Designing a minibinder against an Escherichia coli RHS repeat protein

The target is an RHS repeat protein from Escherichia coli, or possibly one domain of it: SYDSLDRLEQQGGFDGRTQRYHYDLTGKLTQSEDEGLITLWHYDASDRITRRTVNGEPSEQWQYEDHGWLTEISHLSEGHRVAVHYGY

The starting design is a minibinder of 71 residues: NNAEIVRIMREFAKAVFGDDEEMLKEFFDPIFRAKTVLLEPDGNIMDVNMDEDMYRLMKQLREELIEEIRQ

Co-folded model of the target and the binder:
Amino acid sequence: SYDSLDRLEQQGGFDGRTQRYHYDLTGKLTQSEDEGLITLWHYDASDRITRRTVNGEPSEQWQYEDHGWLTEISHLSEGHRVAVHYGY
Amino acid sequence: NNAEIVRIMREFAKAVFGDDEEMLKEFFDPIFRAKTVLLEPDGNIMDVNMDEDMYRLMKQLREELIEEIRQ
């Protein structure tokens, strides 16, 4: 089918399991699908990852300071939040 | 306690980045530039001052996790 805005890449195994990957026009991965598990990757205007969701639920967040250095990664799993903060 | 810090970092890195070598590098690379790292396991705060022993342990952890992916 016609998809001039996004690229779909599908990888399938011999056992019929399929994995599908969606990319934006700049080549960044934006969505993956694996047997019903849907992961979304979100980016800011500077093309840095900022958030990942799994089946619509928040999973990771990335925060950056004004000069572009990563300052925090957080992860949410089963209602528990863990985070790492980087101090330069 | 350094051993507890390493265990928490291992669990966090594996849970978030699993078998993704590139993402593991993005997690670890800022550690080697950082003077402090704050760990927040489920809202509790652990302040980690990065000294030579902790940098060495983090380098060892990164190598171990990457080797696990490549095997």

The site lies mostly on the target's beta strands. The binder's first strand runs alongside one of them, making backbone hydrogen bonds with target A83, H85 and G87. Its first two helices cover a largely nonpolar surface that includes target W62, I73, V82, V84 and Y86. Every structure and outcome here comes from computational prediction, and no binding has been measured. Each trial makes one or more changes to the best binder so far, called the template, and is compared with it.

Trial 1 combines I31M in helix 2 with L39V in the strand. Binder I31 rests against target Y86, and L39 against target V84. The pair is predicted to be helpful and becomes the template. M31 keeps the tyrosine contact, V39 makes a backbone hydrogen bond with target A83, and binder M9 now reaches target V84. Neither change can be credited separately.

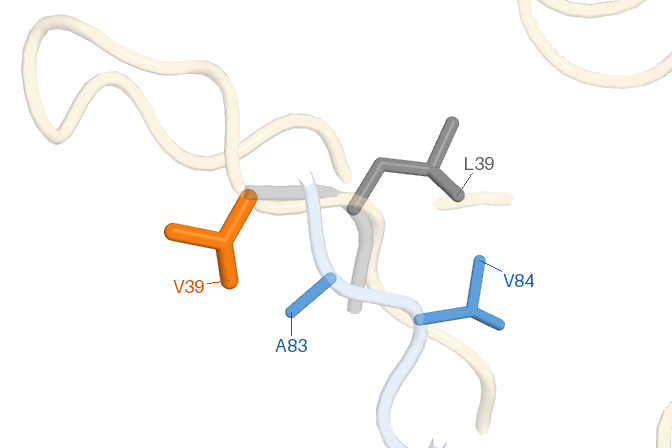
L39V beside target A83 and V84, with the old side chain gray, the new one orange and target residues blue. Dashes in these pictures mark polar contacts in a single prediction; some don't hold up in repeat predictions, and the text doesn't count them.

Trial 2 makes F12V in helix 1 and K35R and E40Q in the strand. Binder F12 lies across target I73, S74, H75, V82 and V84, while K35 pairs with the backbone of target G87 and E40 grazes target R81. The design ranks far worse. It cannot be placed reliably on the target, so there are no contacts to show which change is responsible.

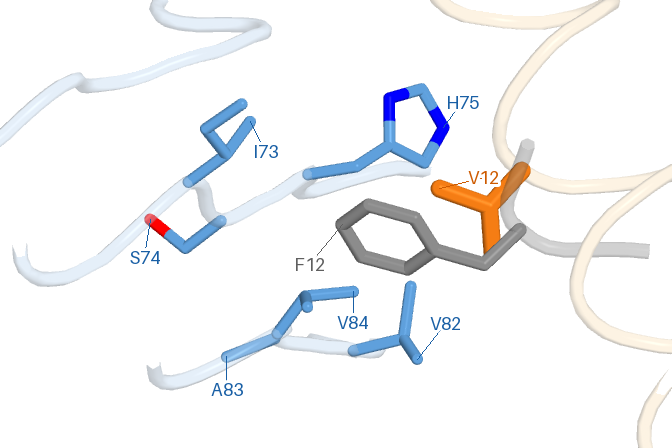
F12V among target I73, S74, H75, V82, A83 and V84.

Trial 3 is L38I, at a strand position that only brushes target V82, A83 and V84. It ranks better and is carried forward. I38 makes similarly faint contact, so the contacts do not explain the gain. Isoleucine branches at its beta carbon, which may help it hold a strand conformation.

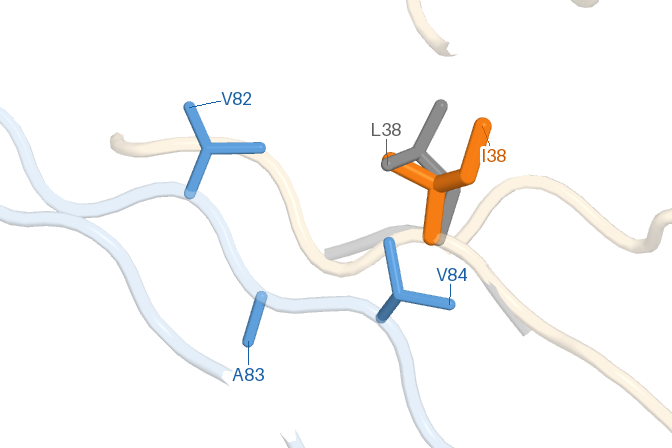
L38I beside target V82, A83 and V84.

Trial 4 tries M23L in helix 2, where methionine leans on target I49. The change is predicted to be harmless but brings no gain, and the template stays. L23 only skims that isoleucine, while the backbone of binder V16 gains a hydrogen bond to target R52. Close packing at position 23 seems to matter little.

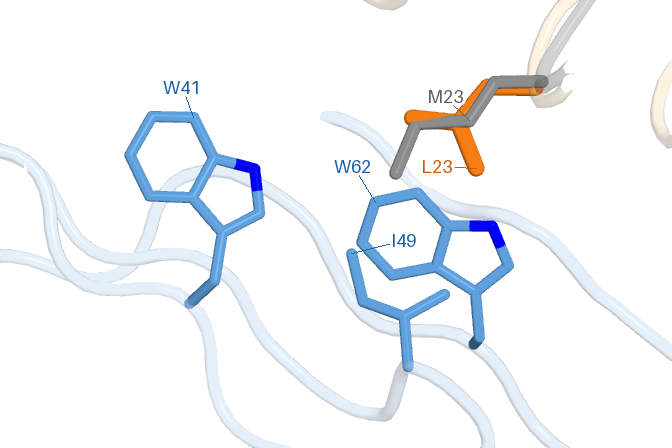
M23L with target W41, I49 and W62.

Trial 5 pairs E26D with F27L in helix 2. Binder E26 grazes target L70 and Y86, whereas F27 covers target I73 and V84 and hydrogen-bonds through its backbone to Y86. The result ranks worse. The binder repositions, D26 has no lasting contact, and L27 keeps the hydrogen bond but rests on target L70. Leucine may fill the ring's space poorly, though E26D could also contribute.

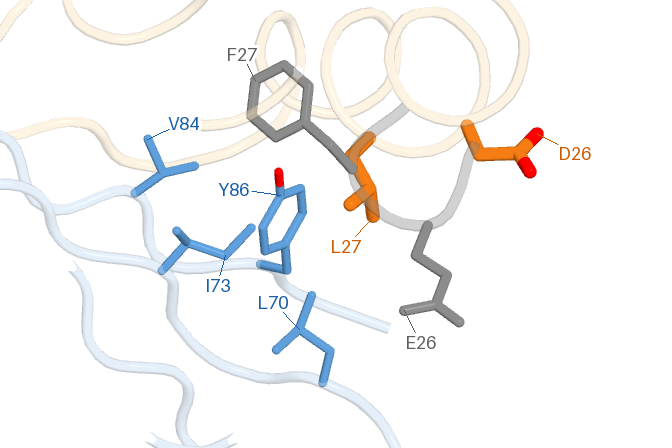
F27L and E26D with target L70, I73, V84 and Y86.

Trial 6 combines M23F, F27M and V37L. Binder M23 touches target I49, F27 touches target I73, V84 and Y86, and V37 in the strand pairs with target H85. Together the changes are predicted to be harmful. F23 finds no stable partner, M27 sits against target Y86, and L37 pairs with target A83, suggesting that the strand has slipped. Loss of the ring at position 27 is again a possible cause, but is not isolated.

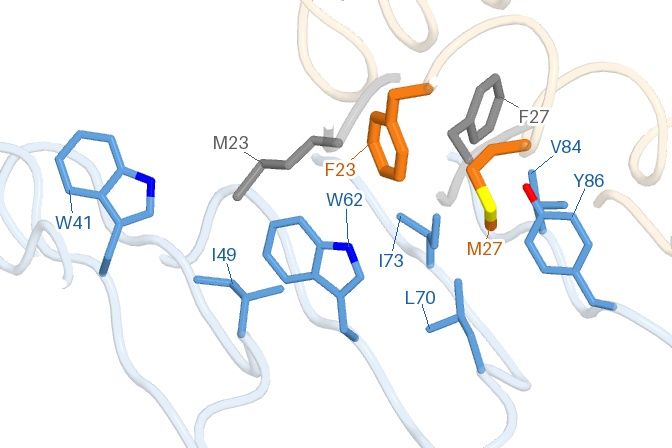
F27M and M23F with target W41, I49, W62, L70, I73, V84 and Y86.

Trial 7 introduces V16E in helix 1, where valine lies against target E60 and H75. This ranks far worse. E16 hydrogen-bonds to target H75, but the binder moves and its F12 loses target I73 and S74. A plausible reason is that the new carboxylate is costly to bury and is repelled by target E60.

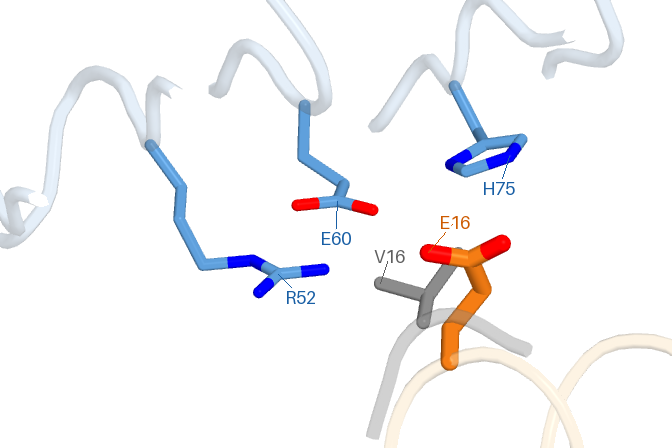
V16E near target R52, E60 and H75.

Trial 8 makes F17A in helix 1, V39L in the strand and D42G in the following loop. Binder F17 touches target I73, V39 pairs with target A83, and D42 has no persistent contact. The combination ranks better and becomes the template, restoring the original L39. A17 leaves the interface, binder V16 moves from target E60 and H75 onto I73, and L39 lightly meets target V82 and A83. G42 forms a backbone hydrogen bond with target R81. Smaller residues may let the helix and loop settle, although the credit cannot be divided.

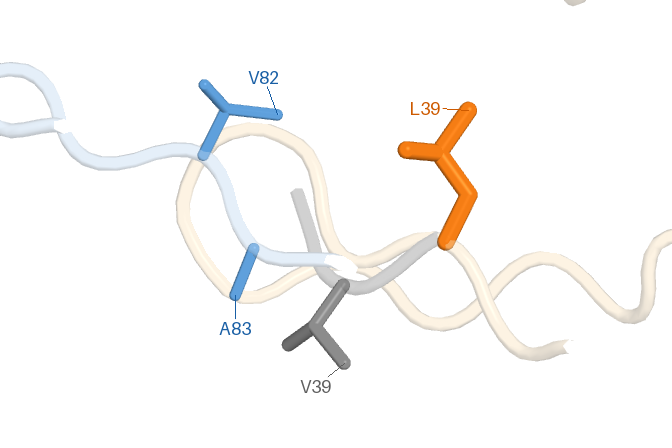
V39L beside target V82 and A83.

Trial 9 is M31Q, replacing the helix 2 methionine that lies on target Y86. It is predicted to be very harmful. Q31 holds no contact, binder P30 also loses the tyrosine, and the binder sits differently. Glutamine is close to methionine in size, so its polar amide is the likely problem against this aromatic surface.

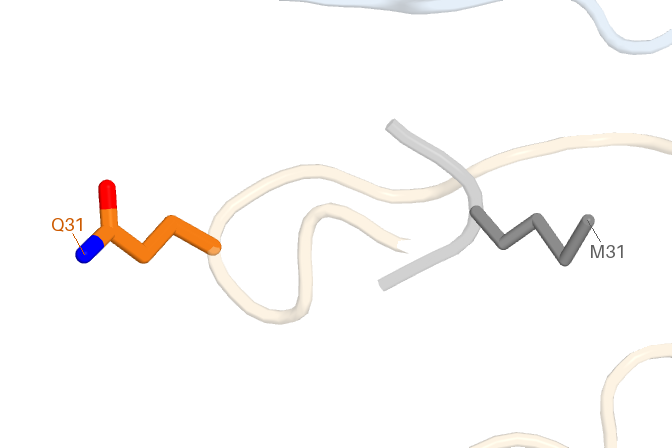
M31Q, with the old binder superimposed on the new pose.

Trial 10 tests F12I. The binder's phenylalanine now spans target I73 to H75 and V82 to V84. The design ranks about the same, and the template is unchanged. I12 retains only target V82, while binder F27 and L39 pick up target V84. These neighbors may compensate, so a residue with broad contacts need not be irreplaceable.

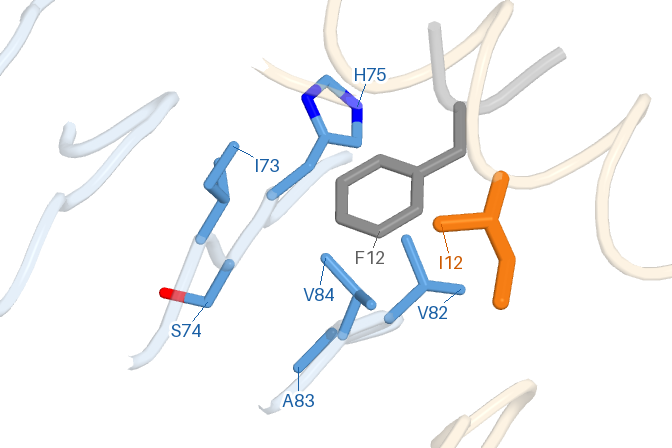
F12I among target I73, S74, H75, V82, A83 and V84.

Trial 11 joins F12Y with F27H. Binder F12 covers that same patch, and F27 meets target I73 and bonds through its backbone to target Y86. The pair ranks far worse, and no dependable arrangement of the complex emerges. Both changes bring polar groups to a largely nonpolar surface, where they may lack hydrogen-bond partners. Either or both could be responsible.

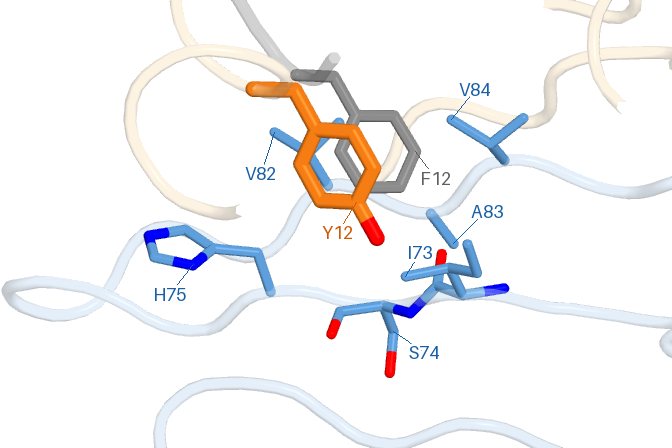
F12Y among target I73, S74, H75, V82, A83 and V84.

Trial 12 puts L39Y in the strand, where leucine lightly contacts target V82 and A83. The change is predicted to be strongly harmful. Y39 lies against target R81 and pairs with its backbone, binder K35 pairs with target H85, and binder M31 loses target Y86. The bulky ring appears to push the strands into a different register, meaning that different residues face each other.

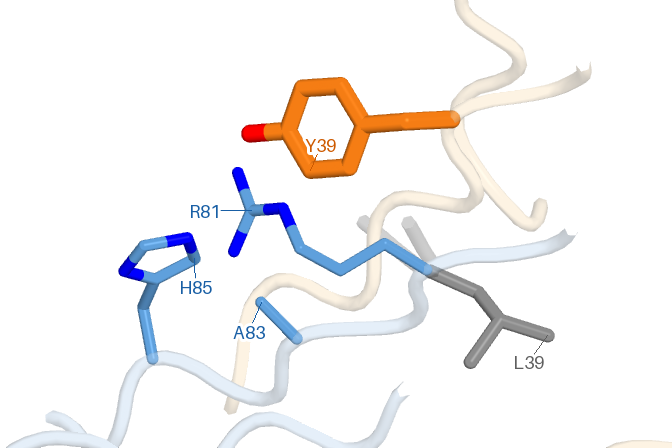
L39Y with target R81, A83 and H85, the old binder superimposed on the new pose.

Trial 13 changes the strand with K35N, I38S and P41G. Binder K35 pairs with target G87 and touches Y88, I38 pairs with and rests on target H85, and P41 brushes target R81 and V82. The set is predicted to be harmless, without displacing the template. N35 and S38 preserve the backbone pairing, N35 bonds to the backbone of target Y88, and G41 stays marginal, though binder F12 loses part of its patch. The tolerance probably arises because strand pairing uses atoms that these substitutions leave in place.

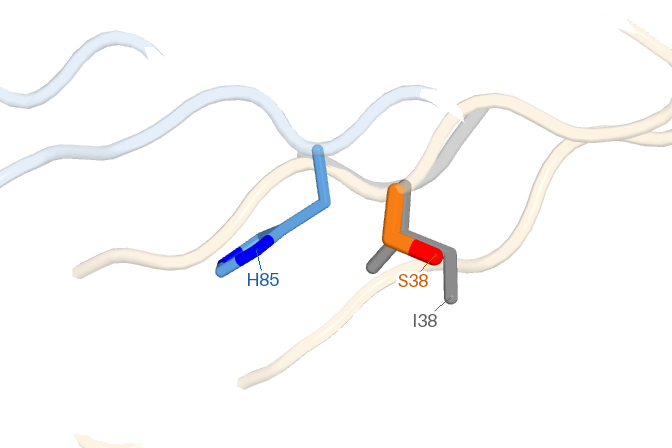
I38S beside target H85.

Trial 14 makes A34M in the loop before the strand, where alanine nestles against target Y86 and Y88. It ranks far worse. M34 contacts target Y86 and G87, and binder K35 and T36 both lose their backbone bonds to that glycine. The longer side chain likely wedges this end of the strand away.

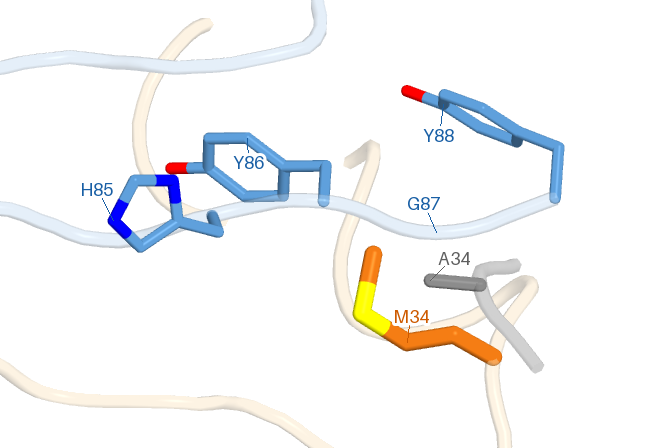
A34M with target H85, Y86, G87 and Y88.

Trial 15 combines P30L in helix 2 with L39I in the strand. Binder P30 sits on target Y86, and L39 skims target V82 and A83. The pair is predicted to be very harmful. The binder's placement becomes uncertain, leaving the cause unexplained, even though both new side chains are nonpolar.

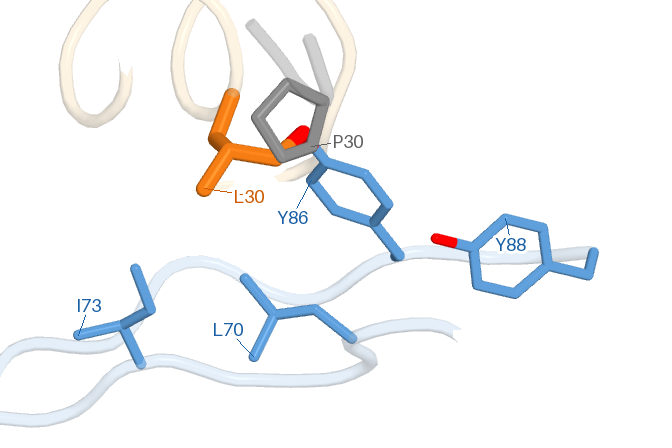
P30L with target L70, I73, Y86 and Y88.

Trial 16 makes P30F and M31E, at neighboring binder positions that both touch target Y86. This ranks far worse and gives no trustworthy pose. Given the result of M31Q, a charge at position 31 is a reasonable suspect, although the large ring at position 30 may also crowd the site.

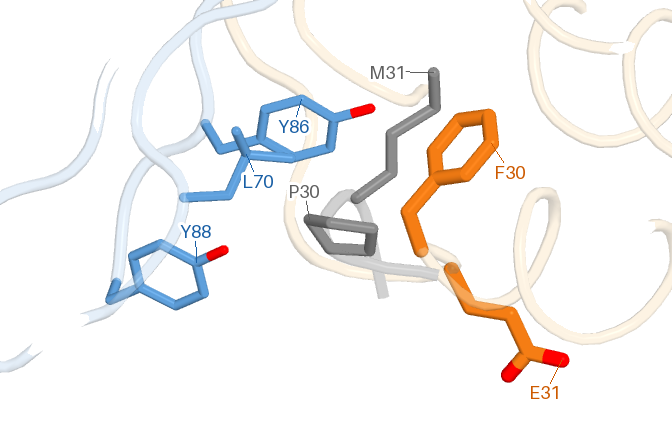
P30F and M31E near target L70, Y86 and Y88.

Trial 17 is G42P, at the loop glycine whose backbone bonds to target R81. It ranks level with the template, which stays. P42 gives up that bond and lies against target H80 and R81. Proline has no backbone NH to donate, but contact from its ring may make up the difference.

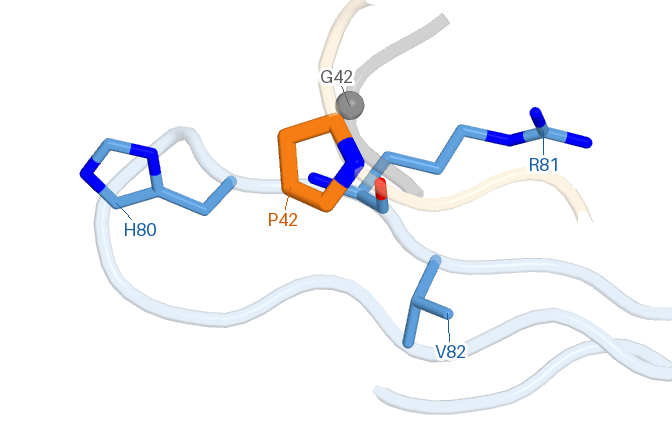
G42P beside target H80, R81 and V82.

Trial 18 tries P30S, replacing the proline that rests on target Y86. The change is predicted to be harmless and is not carried forward. S30 touches target L70 and Y86, and binder R33 reaches target W69 and Y88. A small side chain apparently suffices here without the proline ring.

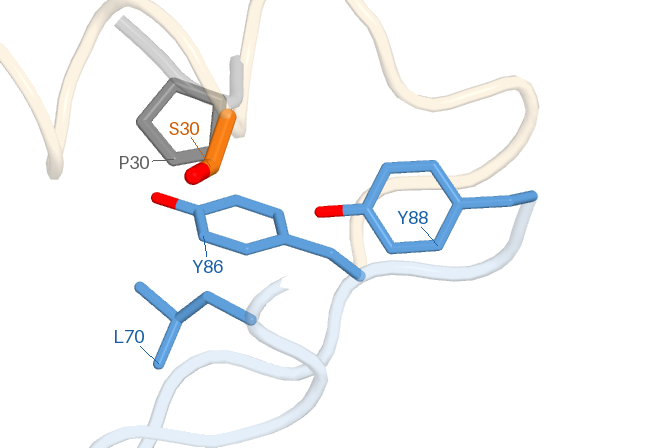
P30S near target L70, Y86 and Y88.

Trial 19 tests M23F alone, with the template's methionine now against target W62. The ranking is essentially unchanged, so methionine stays. F23 contacts target W41 and I49 instead. Together with M23L, this suggests that the area accommodates several nonpolar shapes.

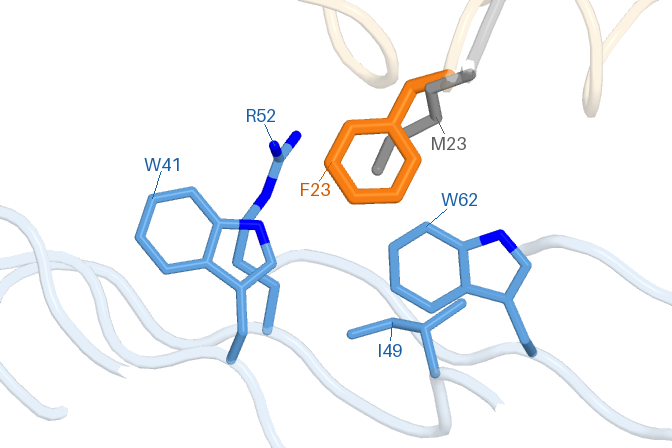
M23F with target W41, I49, R52 and W62.

The best design overall is the template from trial 8, which carries F17A, I31M, L38I and D42G relative to the start. It ranks far better than the starting design, and its interface is predicted with confidence.

Its sequence is: NNAEIVRIMREFAKAVAGDDEEMLKEFFDPMFRAKTVILEPGGNIMDVNMDEDMYRLMKQLREELIEEIRQ

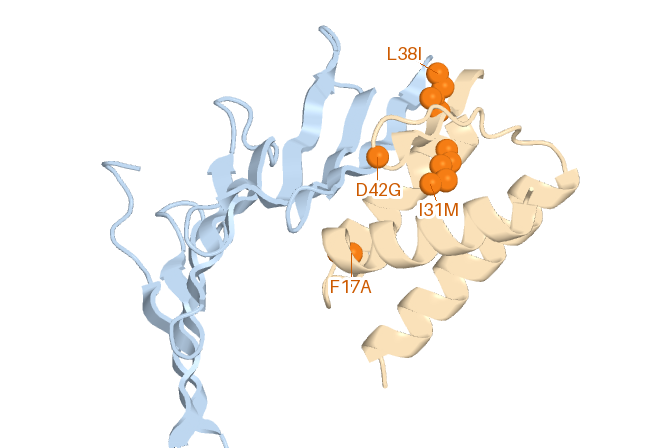
The whole final complex, with the target pale blue, the binder pale orange and side chains that differ from the start as orange spheres.

Against this target, the predictions favor a binder strand paired in register, backed by nonpolar helix faces. Binder K35 and T36 pair with target G87, I38 with target H85, E40 with target A83, and G42 with target R81, while E40 adds a salt bridge to that arginine. At binder position 38, isoleucine is preferred to leucine, though serine is tolerated alongside other changes. Leucine or valine suits position 39, glycine or proline suits 42, and the small alanine is favored at 34.

On the helices, the predictions favor a nonpolar residue at binder position 12, phenylalanine or isoleucine, over target V82. They favor valine at 16 near target W62 and I73, and methionine at 31 with a compact proline or serine at 30 against target Y86. Phenylalanine is the safest choice at 27, although it is never changed alone, and position 23 accepts various nonpolar residues. The clearest things to avoid are a negative charge at 16, a polar side chain at 31, and added bulk at 34 or 39. Polar rings at 12 and 27 and large residues at 30 are also suspect, on the weaker evidence of combined changes.